# Pairing a minibinder with the last strand of aspartate 1-decarboxylase

A histidine sits in the final β-strand of bacterial aspartate 1-decarboxylase, just before the chain runs out into a short, highly charged tail. That strand is the center of the target site for a 64-residue minibinder.

Target sequence: MFRKVLHSKIHQAVVTEARPDYQGSLTIDANLLDQCGMRAHDAILVANCETGARFETYIFSGDRGSGVIGVNGAAAHLAKPGHRIIIIHWAYLDAKEAESHTPSVLLMNSDNTIREIVHHDLDRV

Starting binder: EVVRLSYDGVEAAIEEEEVEGIYRIVFDIEVNGRTVPITYYFSPRLTEEEMERLFRRVVDRARR

Predicted starting complex, target first:
């Protein structure tokens, strides 16, 4: 049996650009992708901290070190530059993988640099 | 007390904190040219072997 579990999360990144006429996606600085194990074209859930809007999309890789968080396509109506968003990435793990899995959470500064990386590995046996 | 670890040219002095059976460990690691705290919360406490293995993994991941 496979479980859908939190793989990693980018907590309170700041949207830097919105392109409503582009393909639906979220562009993310590739340095952030590397640090939380997300890859281009992976599916994600985005939650807007300012409006409460939630939408699913997929990842485009953005320039390394740029701090880019770009909302593309129809999603540009759901998040605007300056909004804080939560980017949630899922994994499908079997029971053995799930027992050893510890999700990574990137806590962000307002300039989209990483403030802290947090792992909660509670109830280990 | 402070645990001193060394791996692949990286040295760290780790102070473990405990509150109500939850243990907090912070590694200050260079990531993309910046020092970033990488924080783990554990329950139960890590063994020394588990801590060393975790440190190696944290260093390796930071170097990509």
């Amino acid at each position: 049996m496979f479980r859908k579990v939190l793989h990693s999360k980018i907590h309170q990144a700041v949207v830097t650009e919105a392109r409503p006429d582009y393909q639906g996606s979220l562009t993310i600085d590739a340095n952030l992708l590397d640090q939380c194990g997300m890859r281009a074209h992976d599916a994600i859930l985005v939650a807007n901290c300012e409006t409460g809007a939630r939408f699913e999309t997929y990842i485009f890789s953005g320039d390394r070190g740029s701090g880019v968080i770009g909302v593309n396509g129809a999603a540009a109506h759901l998040a605007k530059p300056g909004h804080r968003i939560i980017i949630i990435h899922w994994a499908y793990l079997d029971a053995k993988e799930a027992e050893s899995h510890t999700p990574s959470v990137l806590l962000m500064n307002s300039d989209n640099t990483i403030r802290e990386i947090v792992h909660h590995d509670l109830d280990r046996v | 007390e402070v645990v001193r670890l060394s791996y692949d040219g990286v040295e760290a002095a780790i102070e473990e904190e405990e509150v109500e059976g939850i243990y907090r460990i912070v590694f200050d690691i260079e990531v993309n040219g910046r020092t970033v705290p990488i924080t783990y919360y554990f329950s139960p406490r890590l063994t020394e072997e588990e801590m060393e293995r975790l440190f190696r993994r944290v260093v390796d991941r930071a170097r990509r």

The histidine is the target's His119. The binder lays its fifth strand alongside it, with Pro37, Thr39 and Tyr41 making backbone hydrogen bonds along the target's Ile117, His119 and Asp121. On one side, binder Val31 and Asn32 meet a target helix carrying Asn31 and Gln35. On the other, a binder loop and helix meet the tail.

All structures and binding effects here come from computation, not from laboratory measurement. Each variant is built on the best design so far, called the template, and every replacement is in the binder.

## 1. Val31Trp and Tyr40Phe

Seemingly, this variant's predicted affinity is lower than that of the starting design, which remains the template. Val31, in the fourth strand, rests against the target's Gln35, while Tyr40, in the pairing strand, lies against and hydrogen-bonds to target His119. The variant cannot be placed reliably on the target. Tryptophan may be too bulky, or phenylalanine may miss the tyrosine's hydroxyl.

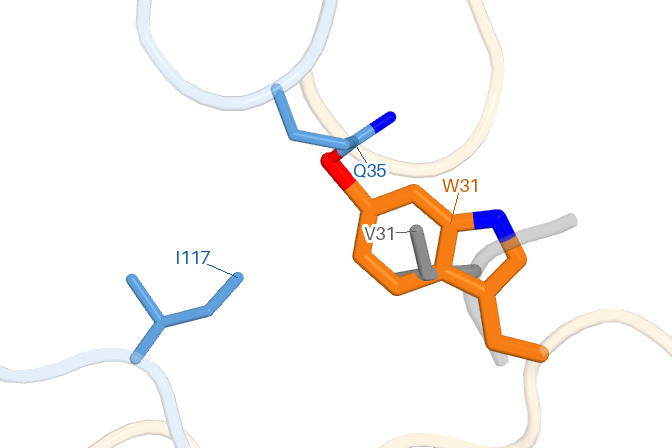
Val31Trp near the target's Gln35 and Ile117, with the old side chain in gray, the new one in orange and target residues in blue. In every panel, a dashed line is a polar contact in that particular model; the description keeps to bonds found in a majority of the models.

## 2. Tyr40Leu and Arg61Ala

Taken together, these replacements appear to strongly disfavor predicted binding, and neither is kept. Leucine offers the target's His119 neither a ring nor a hydroxyl. Arg61, near the end of the binder's helix, only grazes target Gln35 and Ser104. That makes the tyrosine the likelier loss, though no dependable complex emerges to confirm it.

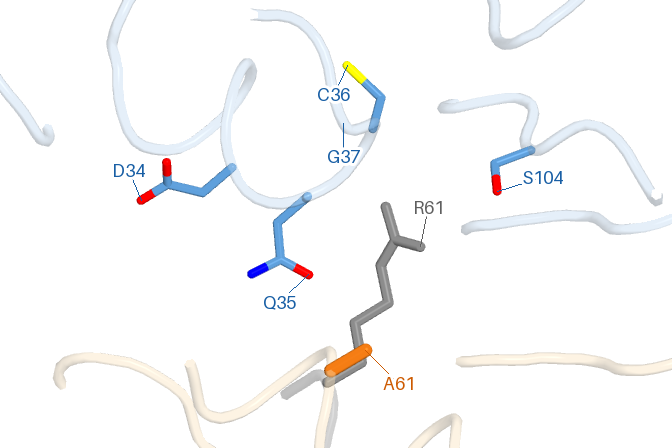
Arg61Ala, with the variant overlaid on the earlier design's pose, near target Asp34, Gln35 and Ser104.

## 3. Ile22Arg and Asn32Gln

Predicted affinity following these replacements turns out higher, and the variant becomes the template. In its loop, Gln32 keeps the asparagine's contact with target Asn31 and adds a hydrogen bond to that residue's backbone, plausibly thanks to its extra methylene.

In the fourth strand, Ile22 only brushes target Leu122, whereas Arg22 brushes His120, Asp121 and Arg124. Meanwhile, binder Ser43 stops packing against target Leu122, and Pro44 lets go of target Arg124. Either replacement could account for the net gain.

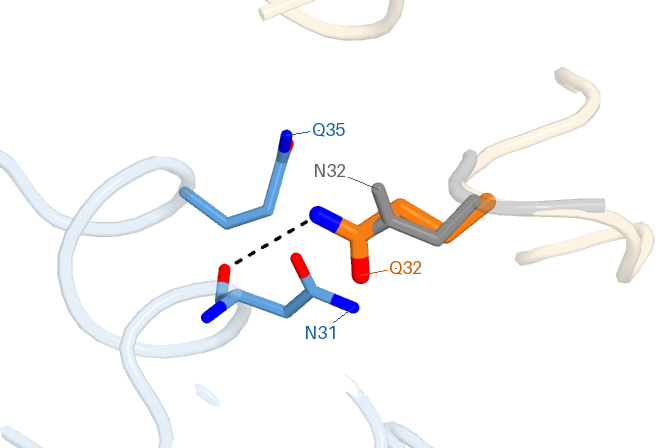
Asn32Gln beside the target's Asn31 and Gln35.

## 4. Thr39Met

Compared with the template, the Thr39Met variant seemingly has lower predicted affinity, so threonine stays. Methionine preserves the backbone pairing with target Ile117 and His119 and still touches Val118, but it has no hydroxyl to hydrogen-bond with Glu116. Elsewhere, binder Arg22 gains a salt bridge to target Asp121, while Gln32 loses its bond to the Asn31 backbone. Threonine probably suits this position because it both favors strands and offers the glutamate a partner.

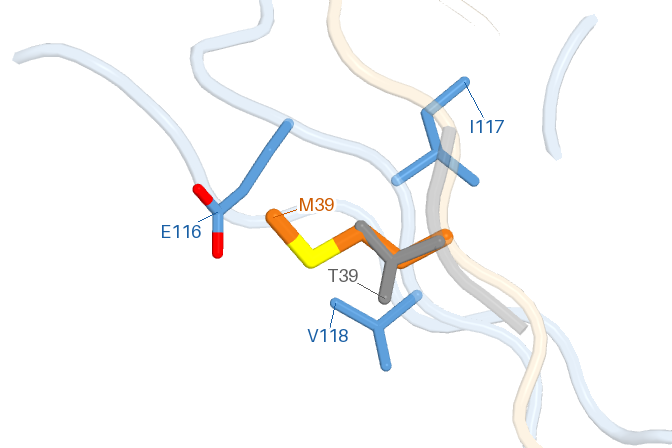
Thr39Met opposite the target's Glu116, Ile117 and Val118.

## 5. Val36Ile and Tyr40Lys

As a pair, Val36Ile and Tyr40Lys appear to weaken predicted binding greatly, and the template stands. Val36, early in the pairing strand, nestles against target Glu116 and Ile117, and isoleucine enlarges it only modestly. Lysine is the more drastic change, replacing the ring against target His119 with a flexible, charged chain. With no trustworthy pose, their effects cannot be separated.

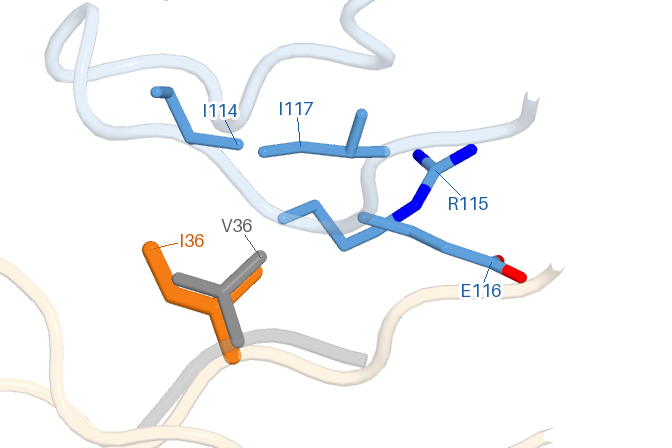
Val36Ile near target residues Ile114 through Ile117.

## 6. Pro37Ile and Ala62Leu

Modelled affinity after these replacements turns out far lower, and both are dropped. Pro37 leans on the target's Glu116 and pairs through its backbone with Ile117. Ala62, near the tip of the binder's helix, sits just within reach of target Gln35. Both positions receive larger side chains, and the binder no longer settles into a clear position.

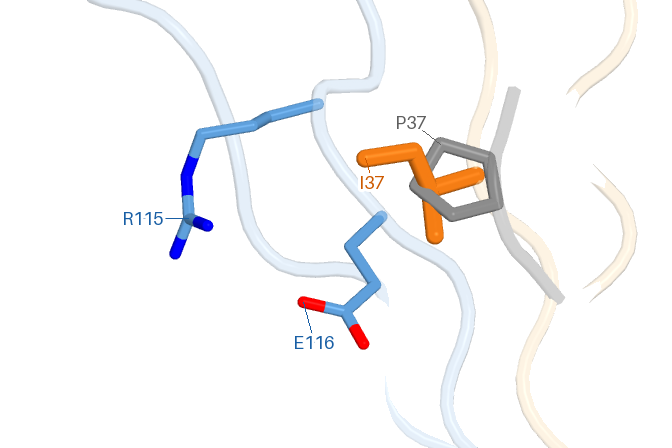
Pro37Ile beside the target's Arg115 and Glu116.

## 7. Val36Ala and Ser43Ala

This variant's predicted affinity seems far below the template's, so it is set aside. Alanine removes the branches that Val36 presses against target Glu116 and Ile117, and it is a poorer strand former. Ser43, in the loop after the strand, has only a glancing contact with target Asp121. The modelled complex is too uncertain to show which loss matters.

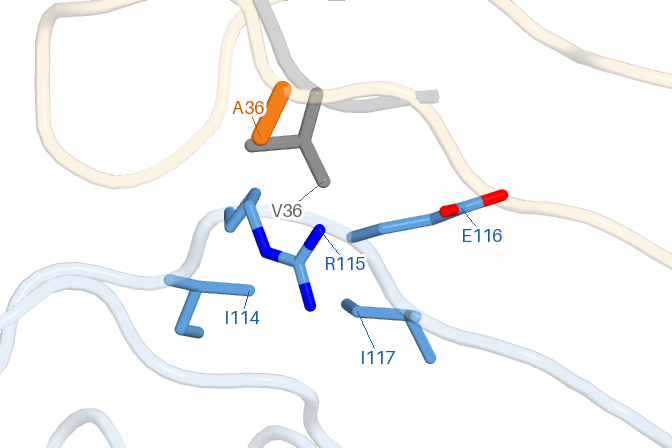
Val36Ala near target residues Ile114 through Ile117.

## 8. Ala62Leu

Taken on its own, Ala62Leu appears to strongly disfavor predicted binding, and alanine is retained. No convincing pose is found, even though the alanine hardly touches the target's Gln35. One reading is that the helix end lies too close to the target to fit a larger side chain. A residue can matter by being small.

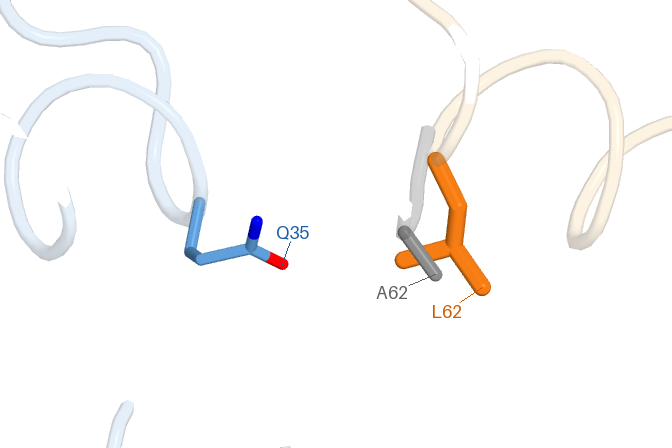
Ala62Leu next to the target's Gln35.

## 9. Pro37Leu

Computed affinity following Pro37Leu turns out far lower, leaving the template as it is. The proline's contacts with target Glu116 and Ile117 give way to an ill-defined complex. Proline restrains the backbone and has a compact ring, so it may shape this end of the pairing strand in a way leucine cannot.

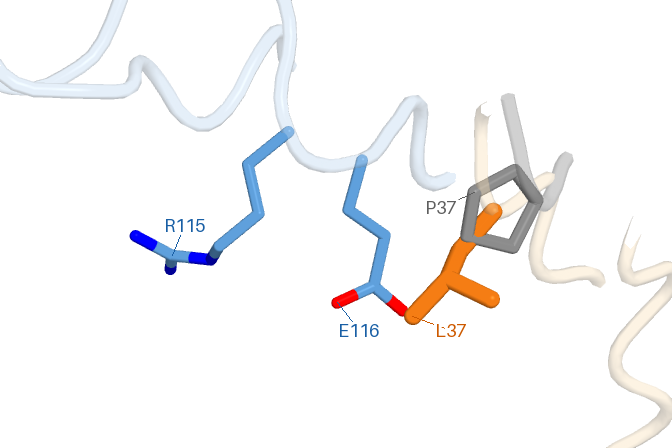
Pro37Leu beside the target's Arg115 and Glu116.

## 10. Gln32Asn and Glu48Arg

Seemingly, this variant's predicted affinity is about the same as the template's, and it is not adopted. Asn32 still touches the target's Asn31 but gives up the bond to its backbone. Position 48, in the binder's helix, makes no lasting target contact with either charge. Binder Arg22 picks up a salt bridge to target Asp123, which might offset the missing bond.

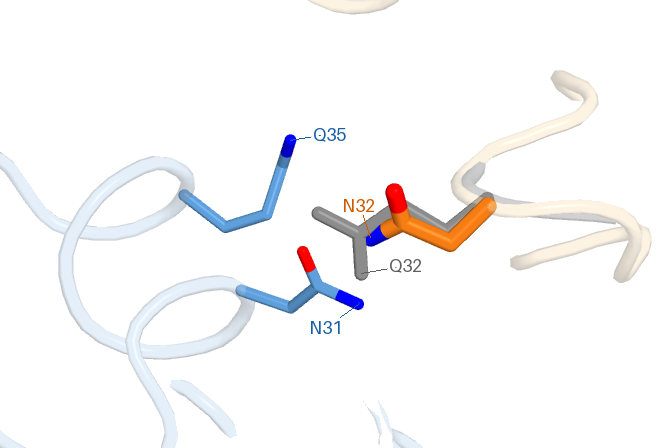
Gln32Asn beside the target's Asn31 and Gln35.

## 11. Pro44Arg and Arg61Asn

Taken together, these replacements appear to favor predicted binding, and both enter the template. In the loop, Pro44 has no persistent target contact, whereas Arg44 hydrogen-bonds to the backbone of target Asp123. In the helix, Arg61's backbone bond to target Gln35 fades to a light touch with Asn61.

Binder Arg22 now forms a salt bridge with target Asp121, Tyr40 rests on Leu122, and Tyr41 extends the backbone pairing to Leu122, although Thr39 loses contact with Val118. A better hold on the tail is a plausible explanation, but neither replacement is tested alone.

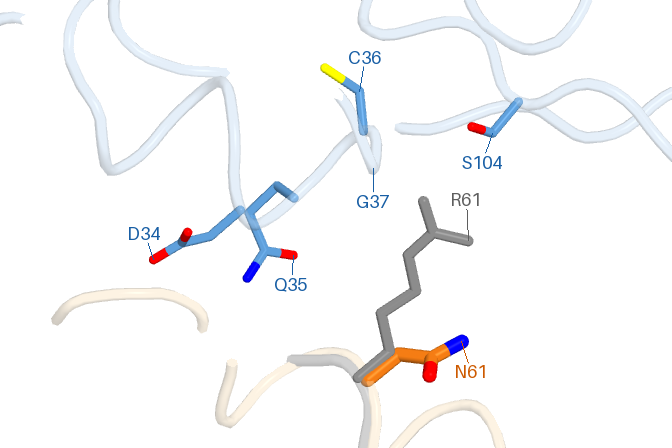
Arg61Asn near the target's Asp34, Gln35 and Ser104.

## 12. Pro37Ile and Leu46Pro

Predicted affinity following this pair turns out far lower, and neither is carried forward. Pro37 again gives up its place against target Glu116 and Ile117. Leu46, in the loop before the helix, covers the target's terminal Val125, a nonpolar contact that a short, rigid proline might not reach. The binder's placement becomes unreliable, and either change could be responsible.

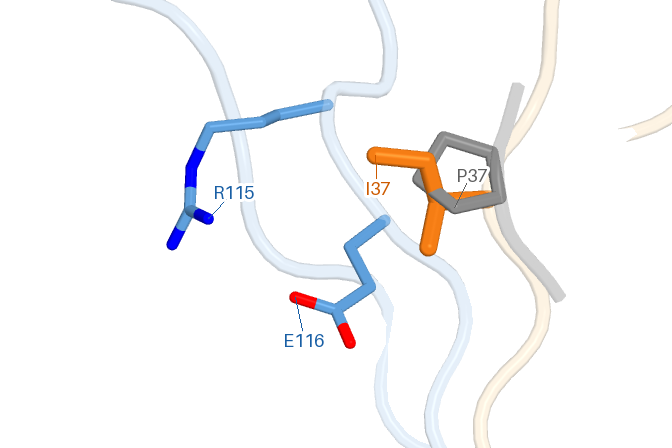
Pro37Ile beside the target's Arg115 and Glu116.

## 13. Glu50His and Ala62Phe

Against the template, this variant's predicted affinity is seemingly much lower, so it is discarded. In the helix, Glu50 lies against target Val125, while His50 finds no stable partner. Phe62 presses on target Gln35, which alanine only skims, and binder Phe42 gains contact with target Asp121.

However, binder Val31 loses target Gln35, Gln32 loses its bond to the Asn31 backbone, and Arg22 loses its salt bridge to Asp121. This fits the idea that bulk at position 62 displaces neighboring contacts, though His50 may contribute.

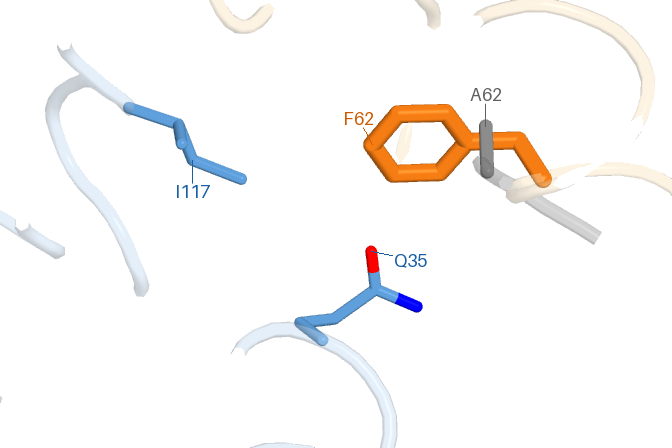
Ala62Phe near the target's Gln35 and Ile117.

## 14. Arg34Glu and Ile38Ser

In combination, these strand replacements appear to disfavor predicted binding, and the template is unchanged. Arg34 rests on the target's Thr113, but Glu34 makes no lasting contact. Ser38 trades isoleucine's nonpolar contact with target Ile117 for a hydrogen bond to His119. Binder Gln32, Ser43 and Arg57 also lose bonds to the target's backbone, at Asn31, Leu122 and Val125 respectively. The new polar contact apparently cannot make up for these losses.

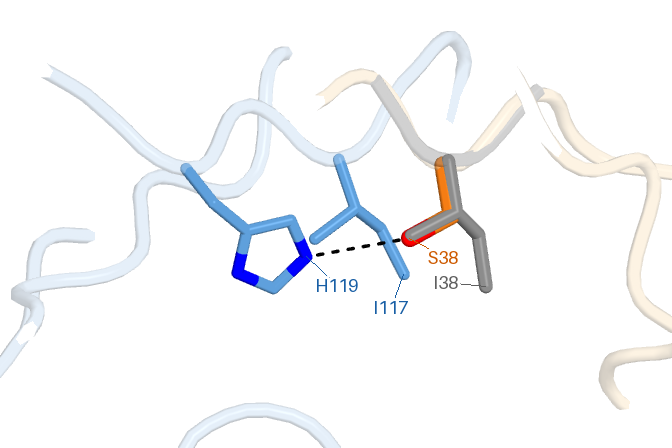
Ile38Ser opposite the target's Ile117 and His119.

## 15. Arg22Asn and Val36Asp

Modelled affinity after these replacements turns out far lower, and both are left behind. Neutral Asn22 cannot reproduce arginine's salt bridge with target Asp121. Asp36 puts a negative charge where valine packs against target Ile117 and the acidic Glu116. Both changes look chemically unfavorable, but no credible pose is available to tell them apart.

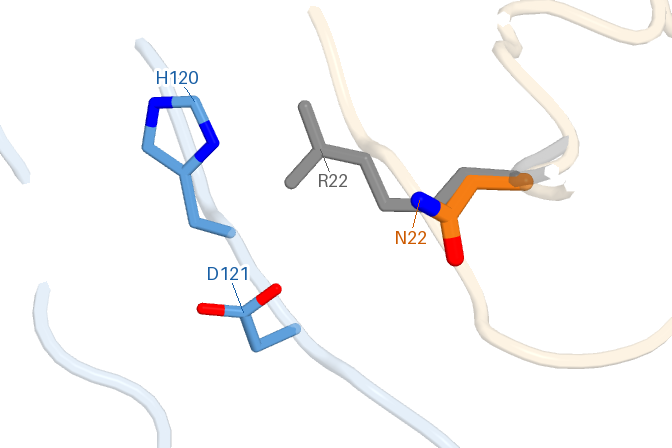
Arg22Asn, with the variant overlaid on the earlier design's pose, near target His120 and Asp121.

## 16. Val58Ala

The Val58Ala variant's predicted affinity is seemingly higher than the template's, and it takes over as the template. Neither side chain at this helix position holds a contact with the target. Binder Phe42 newly packs against target Asp123, but the contacts do not really explain the gain. Alanine favors helices more than valine does, so the benefit may arise within the binder.

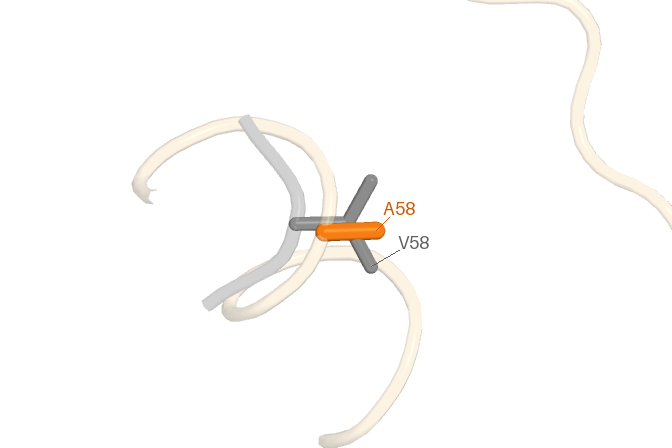
Val58Ala, with no target residue close enough to be drawn.

## 17. Ile38Tyr

Taken on its own, Ile38Tyr appears to strongly disfavor predicted binding, so isoleucine stays. Tyrosine keeps the contact with target Ile117 and adds a hydrogen bond to Gln35, while binder Thr39 gains a backbone bond to target His119. The contacts alone would suggest an improvement and leave the drop unexplained. Perhaps the large ring fits poorly between the target's strand and helix.

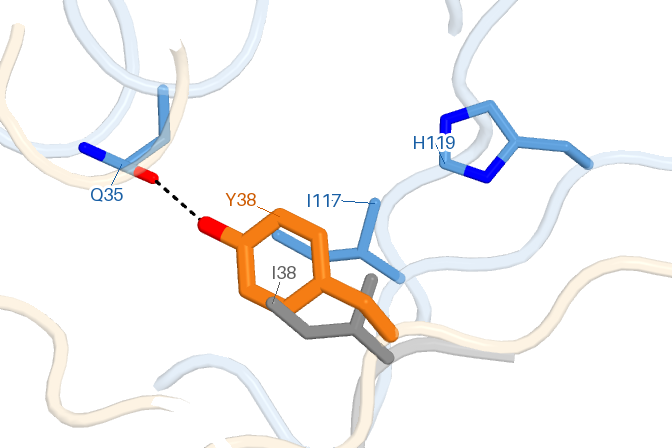
Ile38Tyr among the target's Gln35, Ile117 and His119.

## 18. Arg34His and Ile38Phe

Predicted affinity following these replacements turns out far lower, and neither is kept. His34 loses arginine's contact with target Thr113 and its bond to the Ile114 backbone. Phe38 still meets target Ile117. Binder Gln32 shifts its bond from the backbone of target Asn31 to the side chain, Arg64 touches target Asp34, and Phe42 leaves Asp123. The result echoes the trouble with a ring at position 38, though losing Arg34 could also matter.

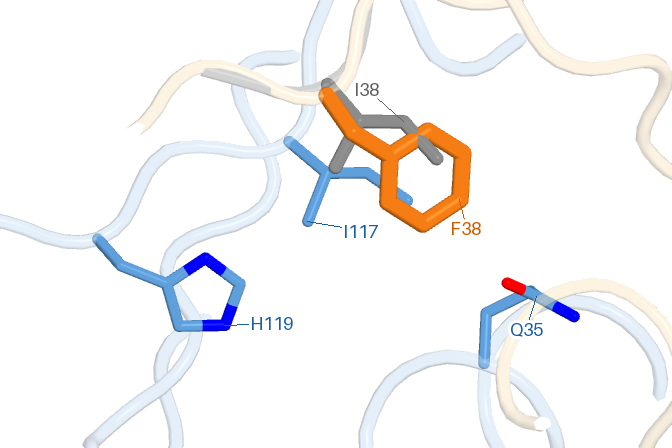
Ile38Phe among the target's Gln35, Ile117 and His119.

## What this target wants from a binder

The best design is variant 16, which carries Ile22Arg, Asn32Gln, Pro44Arg, Val58Ala and Arg61Asn. Its modelled interface is confident, and its predicted binding is far better than that of the starting design.

Final binder: EVVRLSYDGVEAAIEEEEVEGRYRIVFDIEVQGRTVPITYYFSRRLTEEEMERLFRRAVDNARR

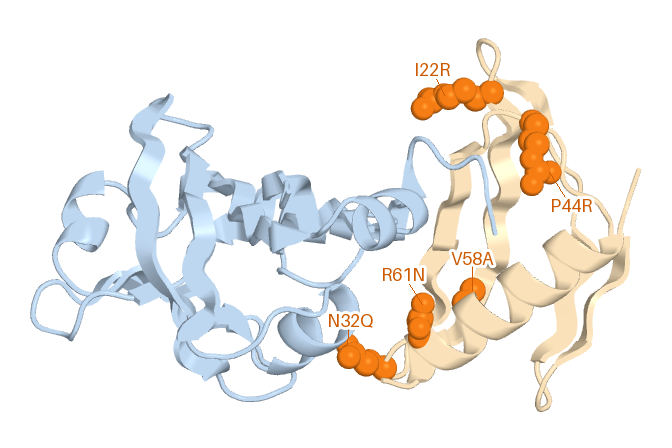
The final complex, with the target in pale blue, the binder in pale orange and the side chains that differ from the start as orange spheres.

The predictions favor a binder whose backbone pairs with the target from Ile117 to Leu122. Along that strand, they favor proline at binder position 37, a compact nonpolar isoleucine at 38 against target Ile117, and threonine at 39 to hydrogen-bond with target Glu116. Arg34, Val36 and Tyr40 also look worth keeping, although each is only ever replaced alongside another residue.

At the target's tail, the favored design has Arg44 bonding to the Asp123 backbone, and Phe42, Leu46, Glu50 and Leu54 gathered around Val125. At the target's helix, binder Gln32 reaches Asn31, while Val31 and the backbone of Asn61 and Ala62 meet Gln35. Away from direct contact, alanine is preferred over valine at binder position 58.

The predictions argue against bulk at binder position 62, aromatic rings at 38, and giving up the proline at 37 or the hydroxyl at 39. They also caution that a new hydrogen bond does not by itself make a better design.